Mutational study of a nanobody designed against NirD

The target is the nitrite reductase small subunit NirD from Micromonospora.

Target sequence: MRTLDWTPVCPLDRLDPDRGVAALVDGVQVALFRTGGELYAVDNLDPVGGAQVMSRGIVGSRGGLPTLASPLHKQVYDLTTGRCLDLPGVALRRHEVRCRDGLVEVRLRQEE

Starting nanobody, numbered sequentially along the chain: QWQLVESGGGLVQAGGSLRLSCTASGRTFSIADFGWYRQTAGNEREWVAYITNGGSAYYADSVKGRFTISRDNAKNTVYLQMNSLKPEDTAVYYCAAIDPDDDVDSFIPNPSSWGQGTPVTVSS

Structure prediction before any mutation:
Amino acid sequence: MRTLDWTPVCPLDRLDPDRGVAALVDGVQVALFRTGGELYAVDNLDPVGGAQVMSRGIVGSRGGLPTLASPLHKQVYDLTTGRCLDLPGVALRRHEVRCRDGLVEVRLRQEE
Amino acid sequence: QWQLVESGGGLVQAGGSLRLSCTASGRTFSIADFGWYRQTAGNEREWVAYITNGGSAYYADSVKGRFTISRDNAKNTVYLQMNSLKPEDTAVYYCAAIDPDDDVDSFIPNPSSWGQGTPVTVSS
Repeated sequence: MRTLDWTPVCPLDRLDPDRGVAALVDGVQVALFRTGGELYAVDNLDPVGGAQVMSRGIVGSRGGLPTLASPLHKQVYDLTTGRCLDLPGVALRRHEVRCRDGLVEVRLRQEE
Repeated sequence: QWQLVESGGGLVQAGGSLRLSCTASGRTFSIADFGWYRQTAGNEREWVAYITNGGSAYYADSVKGRFTISRDNAKNTVYLQMNSLKPEDTAVYYCAAIDPDDDVDSFIPNPSSWGQGTPVTVSS
């Protein structure tokens, strides 16, 4: 797995709790979430439907795990792993995310 | 849709300064955030600076202390003051409008939210 450099995206206060935002990072659309005091970054591409919509997904909880439901296809993903809870072998790619000096930064994870 | 026009680029020697402008129309300027990006041939656009609707500014590490982003809501214009320019700052500079309350592509500039760009060349 290769990683890229950290890319600034937005101020932390632009991430409302439980509402996603989308960002373009090195040509890749990334969906960002702030929930339960944690930050998560995943591909904005919904792997089931092929549309860039995951930032508009519904954040929830299942058994204490933070989840993300697709706005189009209702598949539910575990935000801590990226795995779809409803379909074996389906996953959202997760990216690294941090906040530094009030600024949210993303580092893309290459496929593998 | 946003319409954005960048200007102020040009050729400058290392150590010099330029001030870029971005005039925005088509949507309400005062509620939007704005960013400056830059792109060199063969590479993806690089985030440079960001200004919130309230005027808070953020910068990439590579430009901190040298570049200043600002906005003038009366003129619907965002500025990038670039000082102490280096050859590695050579790029086409783009501004982008970011509306965090939009339900679609809130922080991703879509193709219609980019202008043509303004080229900046820094010679040694």

All structures and effects on binding described here are computational predictions, not measurements.

The first round mutates the nanobody from Y to W at position 50 and F to V at position 107, and predicted binding is greatly reduced. In the starting design, Y50 in CDR2 rests on target P11, while F107 in CDR3 lies against target C10, R14 and V21 and forms a backbone hydrogen bond with A22. The variant cannot be placed reliably on the target, so its contacts are unknown. The starting design remains the parent, the best design so far on which each round builds.

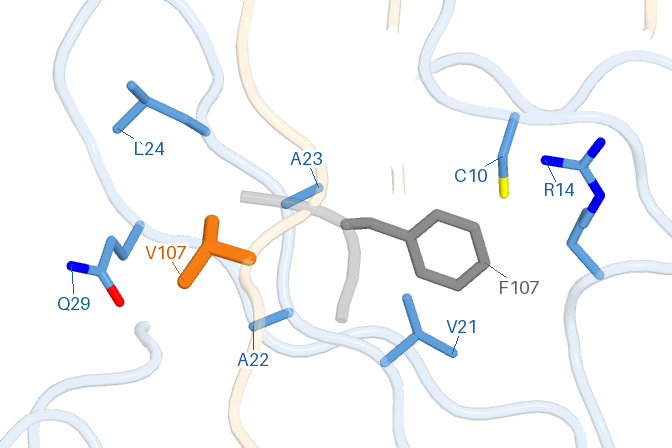
F to V at position 107 near target C10, R14 and V21, with the old side chain gray, the new one orange and target residues blue. Throughout, dashed lines are the polar contacts of just the one model drawn; the text goes by what most predictions agree on, which may be fewer bonds.

With T to P at position 52 and F to R at position 107, predicted affinity again falls steeply. The parent's T52 and F107 both touch target R14, and no dependable pose emerges without them. Arginine at 107 may be repelled by R14, and proline may distort CDR2, but the two effects cannot be separated.

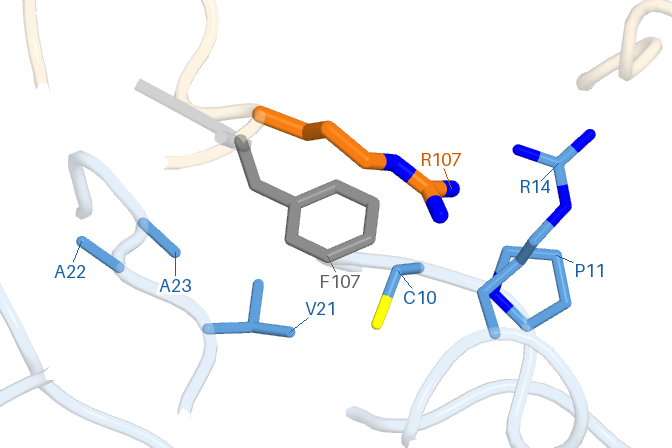
F to R at position 107, beside target C10, P11, R14 and V21.

Round 3 combines N to L at position 53 with S to D at position 106, giving what is expected to be a much weaker binder. Leucine cannot make the side-chain hydrogen bond that N53 offers target R14, whereas S106 only grazes target R19. The lost bond is a plausible cause, though the variant's placement is too uncertain to confirm it.

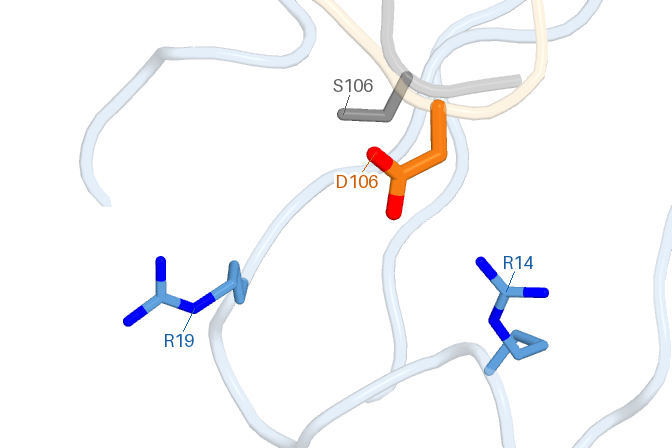
S to D at position 106, with target R14 and R19.

Round 4 introduces S to F at position 106, I to L at position 108 and P to N at position 109, and predicted binding is improved. The pose shifts, and F106 takes over the largely nonpolar patch of target A22, A23, L24 and Q29 previously covered by I108. L108 now lies on target P8, V9 and L103, pairing its backbone with that of V9. Where P109 had no lasting contact, N109 hydrogen-bonds to the backbone of target P8 and leans on L24.

Elsewhere, binder Y58 reaches target G102 and binder K64 gains a salt bridge with target D101. Binder E44 and V104 part from target D26 and R56, respectively, and F107 loses its backbone bond to target A22. The gain probably reflects CDR3 engaging both target strands more fully, although no single mutation can be credited. This variant becomes the parent.

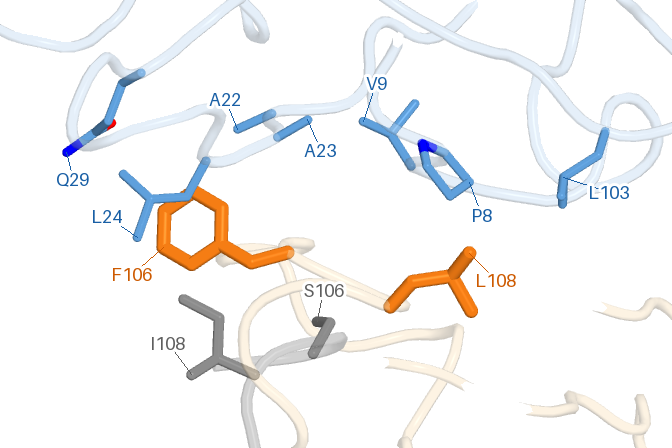
I to L at position 108 and S to F at position 106 near target P8, V9, A22 and L24, with the old binder laid onto the new pose.

Predicted affinity drops sharply in round 5, with D to I at position 33 and L to M at position 108. The parent's D33, in CDR1, forms a salt bridge with target R14 that isoleucine cannot supply, and methionine puts a more flexible chain where L108 meets target P8, V9 and L103. No trustworthy pose results, so a role for the lost charge is an inference.

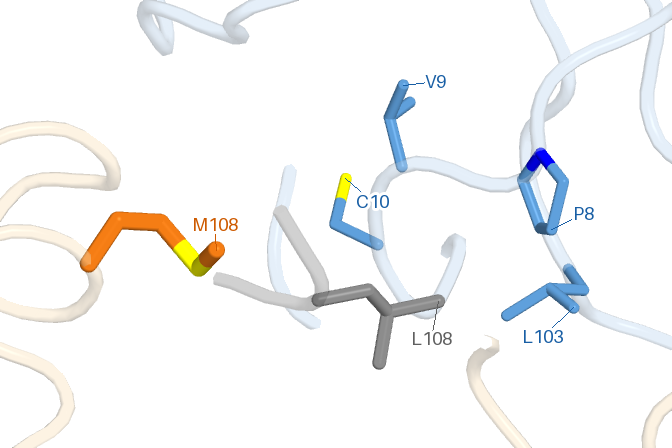
L to M at position 108 near target P8, V9 and L103, with the variant laid onto the parent's pose.

Round 6 makes D to I at position 105, F to M at position 106 and L to V at position 108, leaving predicted binding essentially unchanged. M106 gives up the patch held by F106, but I105, unlike the loosely placed aspartate, touches target V21 and bonds to the backbone of A22. V108 loses target L103 while staying paired with V9. Gains and losses appear to cancel, and the parent is kept.

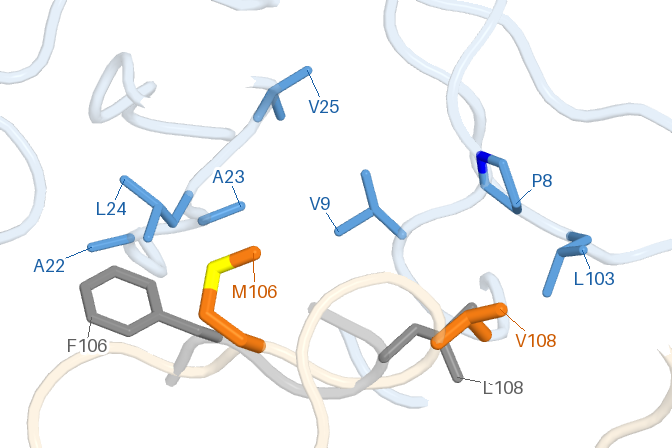
L to V at position 108 and F to M at position 106, with target P8, V9, A22 and L24.

A far weaker binder is expected from Y to N at position 50, Y to S at position 58 and F to L at position 107. These mutations strip away aromatic rings that cover target P11, G102 and L103 and the neighbouring C10, R14 and V21. The smaller replacements presumably bury less surface, though the complex is too uncertain to inspect.

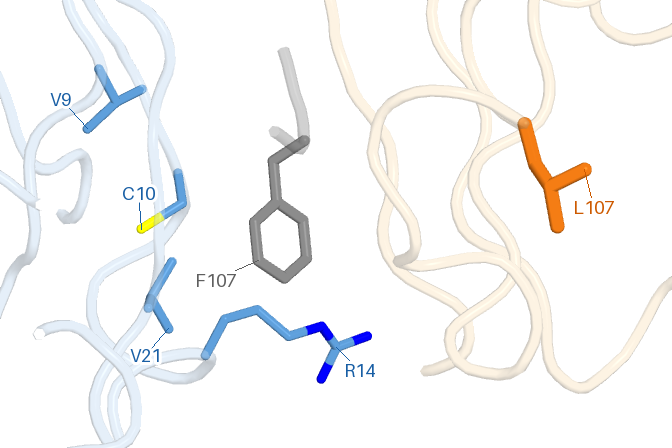
F to L at position 107 near target C10, R14 and V21, with the variant laid onto the parent's pose.

In round 8, N to R at position 53, L to Y at position 108 and N to M at position 109 strongly reduce predicted binding. R53 replaces a hydrogen bond to target R14 with a nearby like charge, and binder T52 also loses R14. Y108 spreads across target P8 to P11 and L103, and M109 meets T7 and P8, but neither keeps its predecessor's hydrogen bond to the target backbone. Wider nonpolar contact seems not to repay these polar losses.

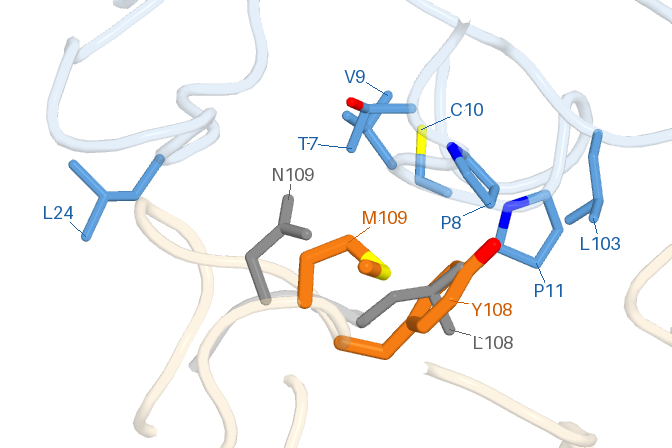
L to Y at position 108 and N to M at position 109, along target T7 to P11.

Round 9 brings Y to W at position 58 and L to I at position 108, and predicted affinity holds about level. W58 keeps the tyrosine's contacts with target P11, G102 and L103 and adds a hydrogen bond to the backbone of D101. I108 stays on target P8 and V9 but leaves L103. The extra bond brings no evident net benefit, and neither mutation is retained.

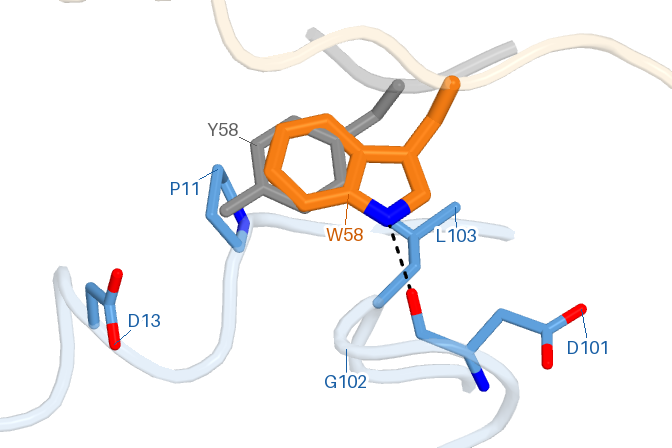
Y to W at position 58, with target P11, D101, G102 and L103.

Predicted binding is likewise little changed by D to V at position 105 and L to V at position 108. V105 gains a backbone bond with target A22, and V108 preserves the one with V9 while losing L103. Binder T52 and N53 both release target R14, which suggests that their contacts are dispensable in some settings. The parent stands.

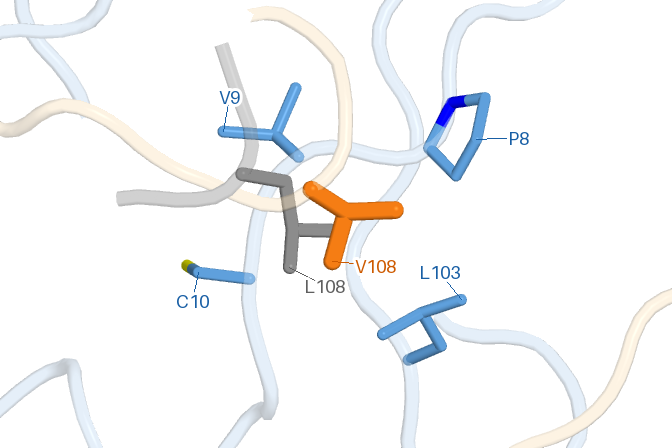
L to V at position 108, beside target P8, V9, C10 and L103.

Round 11 applies Y to W at position 50, T to D at position 52 and N to Y at position 109, and predicted affinity falls a long way. The original residues contact target P11, R14, and P8 with L24, respectively; their replacements cannot be located with confidence. Both variants containing W50 fare badly, hinting that it is too bulky beside target P11, but it is not tested alone.

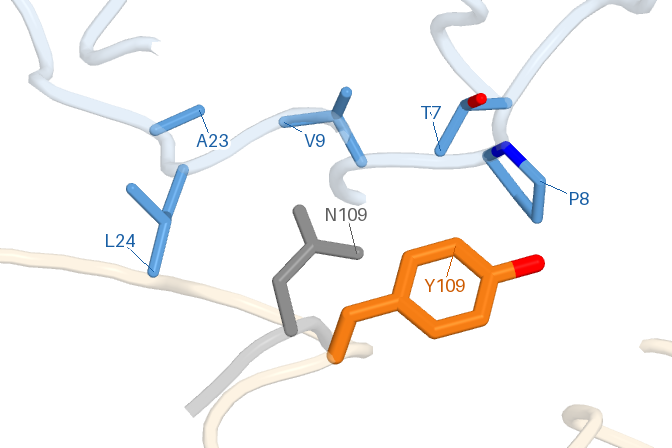
N to Y at position 109, near target T7, P8 and L24.

When N to Y at position 109 instead accompanies P to V at position 100 and D to N at position 105, predicted binding is about the same as the parent's. V100 touches target R14 as proline did, N105 only brushes target A22, and Y109 trades the asparagine's contacts for one with target T7. This tolerance points to the CDR2 mutations as the likelier problem in round 11. Nothing is carried forward.

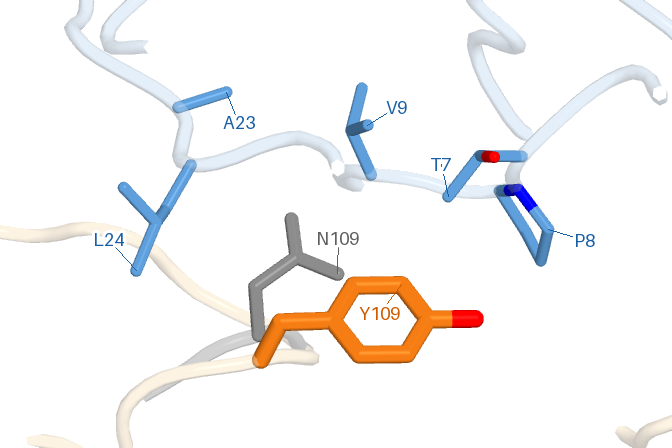
N to Y at position 109, with target T7, P8, V9 and L24.

Round 13, with Y to S at position 58, F to D at position 106 and L to I at position 108, is expected to yield a much weaker binder. S58 retains only target L103, and D106 leaves the nonpolar patch, where a charge would be costly to bury. New contacts from binder S56 to target D13 and from binder V104 to target A22 and A23 do not compensate. I108 behaves as in round 9, so suspicion falls on the other mutations.

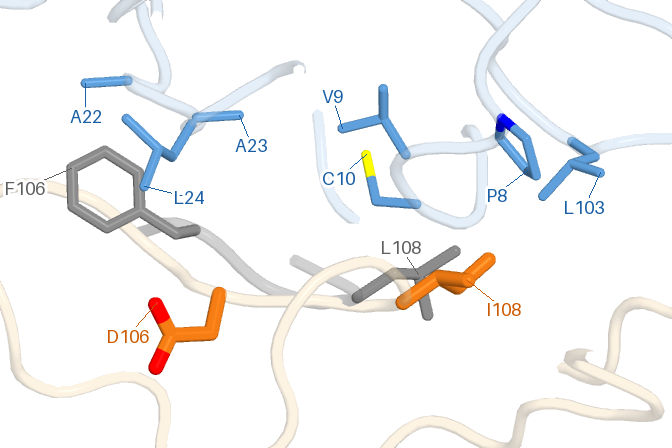
L to I at position 108 and F to D at position 106, near target P8, V9, A22 and L24.

T to R at position 52 and F to L at position 106 reduce predicted binding, though less severely. R52 forms a salt bridge with target D13 but sits against the positive R14, which loses its hydrogen bond to binder N53. L106 does not settle on the patch that phenylalanine covered. Either change could contribute.

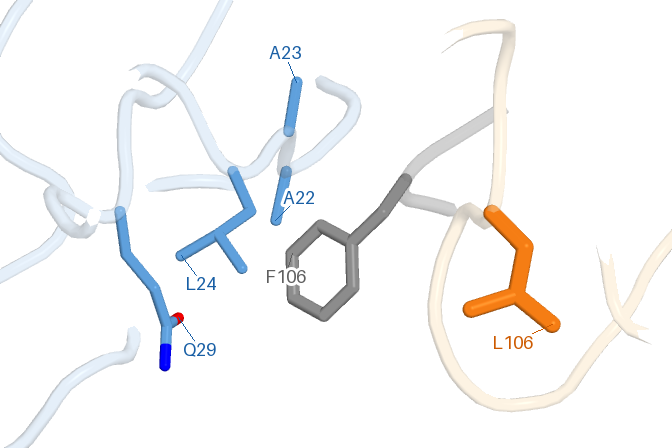
F to L at position 106, with target A22, A23, L24 and Q29.

Round 15 repeats T to R at position 52 with Y to F at position 58 and F to N at position 106, and predicted affinity hardly moves. R52 again meets target D13 and R14, F58 preserves the tyrosine's contacts, and N106 has no stable partner. Binder V104 now reaches target A23 and binder D105 pairs with the backbone of target A22, so neighbouring residues may offset the loss of F106, as in round 6. The parent is retained.

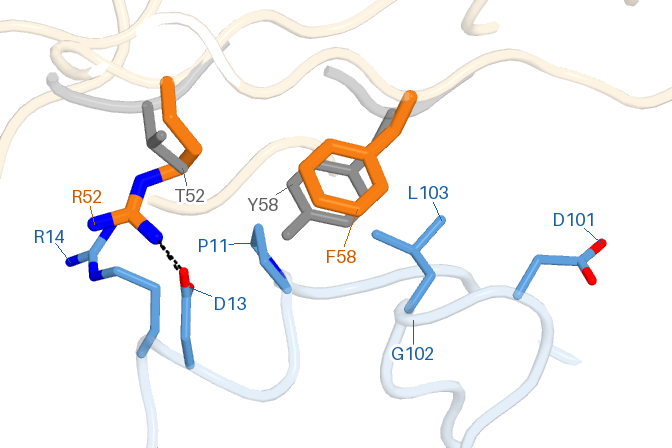
Y to F at position 58 and T to R at position 52, near target P11, D13, R14 and L103.

Predicted binding is also roughly unchanged after N to S at position 53, D to V at position 105 and L to I at position 108. S53 scarcely reaches target R14, V105 rests on target A22 as F106 withdraws from A22 and A23, and I108 reproduces the leucine's contacts. The mutations are not kept, but they suggest that losing the N53 hydrogen bond does not by itself explain round 3.

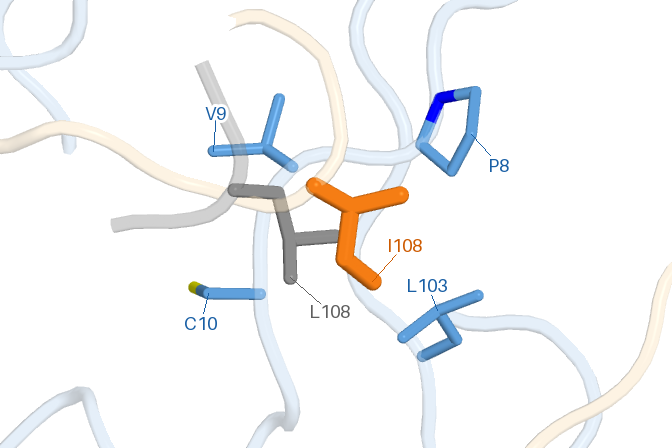
L to I at position 108, beside target P8, V9, C10 and L103.

In round 17, D to Y at position 33 and N to Y at position 109 cause a large fall in predicted affinity. No credible pose is obtained, and tyrosine cannot replace the salt bridge from D33 to target R14. Since Y109 is tolerated in round 12 and both replacements of D33 accompany large losses, the aspartate appears important.

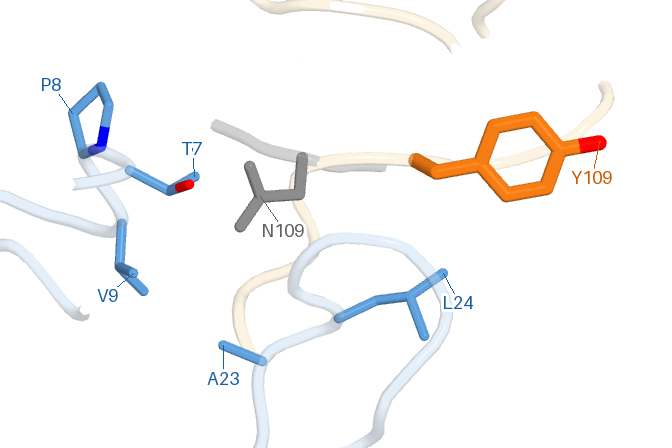
N to Y at position 109, beside target T7, P8, A23 and L24.

Round 18 makes Y to V at position 58 and V to E at position 104, and predicted affinity rises. V58 leaves target G102 but holds both P11 and L103, unlike serine in round 13. Binder S56 gains a hydrogen bond to target D13, perhaps because a smaller residue at 58 allows a closer approach, and binder K64 is no longer near the like charge of target R100. E104, like the valine before it, has no persistent contact, so contacts do not explain any part it plays. Both mutations are kept.

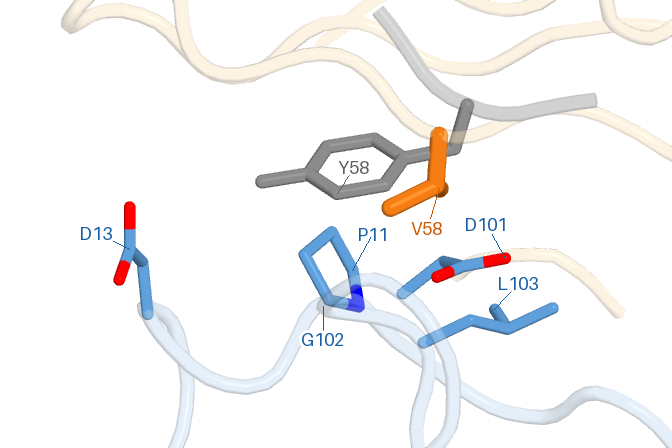
Y to V at position 58, with target P11, D13, G102 and L103.

The best design combines the mutations of rounds 4 and 18. It is expected to be a far stronger binder than the starting nanobody, although its interface is modelled with only moderate confidence.

Final sequence: QWQLVESGGGLVQAGGSLRLSCTASGRTFSIADFGWYRQTAGNEREWVAYITNGGSAVYADSVKGRFTISRDNAKNTVYLQMNSLKPEDTAVYYCAAIDPDDDEDFFLNNPSSWGQGTPVTVSS

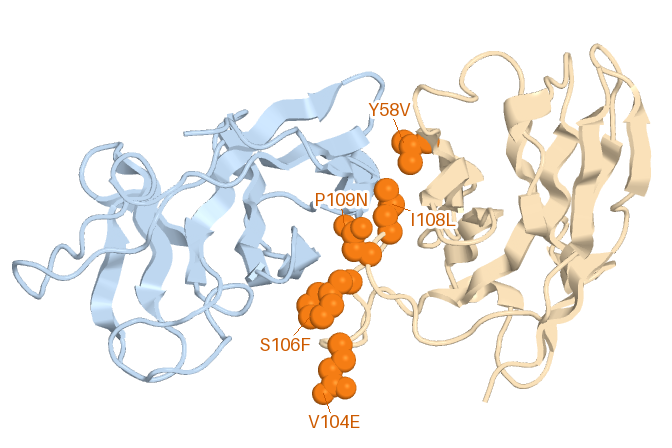
The whole final complex, with the target pale blue, the binder pale orange and side chains that differ from the start as orange spheres.

The predictions favor a binder that surrounds target R14 with compatible groups: an acid at position 33, small polar residues at 52 and 53, and nonpolar support from P100 and F107. Every variant that replaces D33, Y50 or F107 fares much worse, though always alongside other mutations. Target P11 and L103 are best served by nonpolar cover from binder W47, Y50 and position 58, where valine or an aromatic ring fits. At the margin, binder S56, D61 and K64 supply polar partners for target D13, R100 and D101, respectively.

In CDR3, the favored arrangement has phenylalanine at 106 over target A22 to L24, a branched aliphatic residue at 108 whose backbone pairs with target V9, and asparagine at 109 bonding to the backbones of target P8 and L24. Positions 105 and 109 allow some variety, and F106 seems replaceable when position 105 pairs with target A22. The predictions argue against removing the acid at 33, putting a positive charge at 53 beside target R14, and stripping nonpolar cover from target P11 or the A22 to L24 patch without compensation.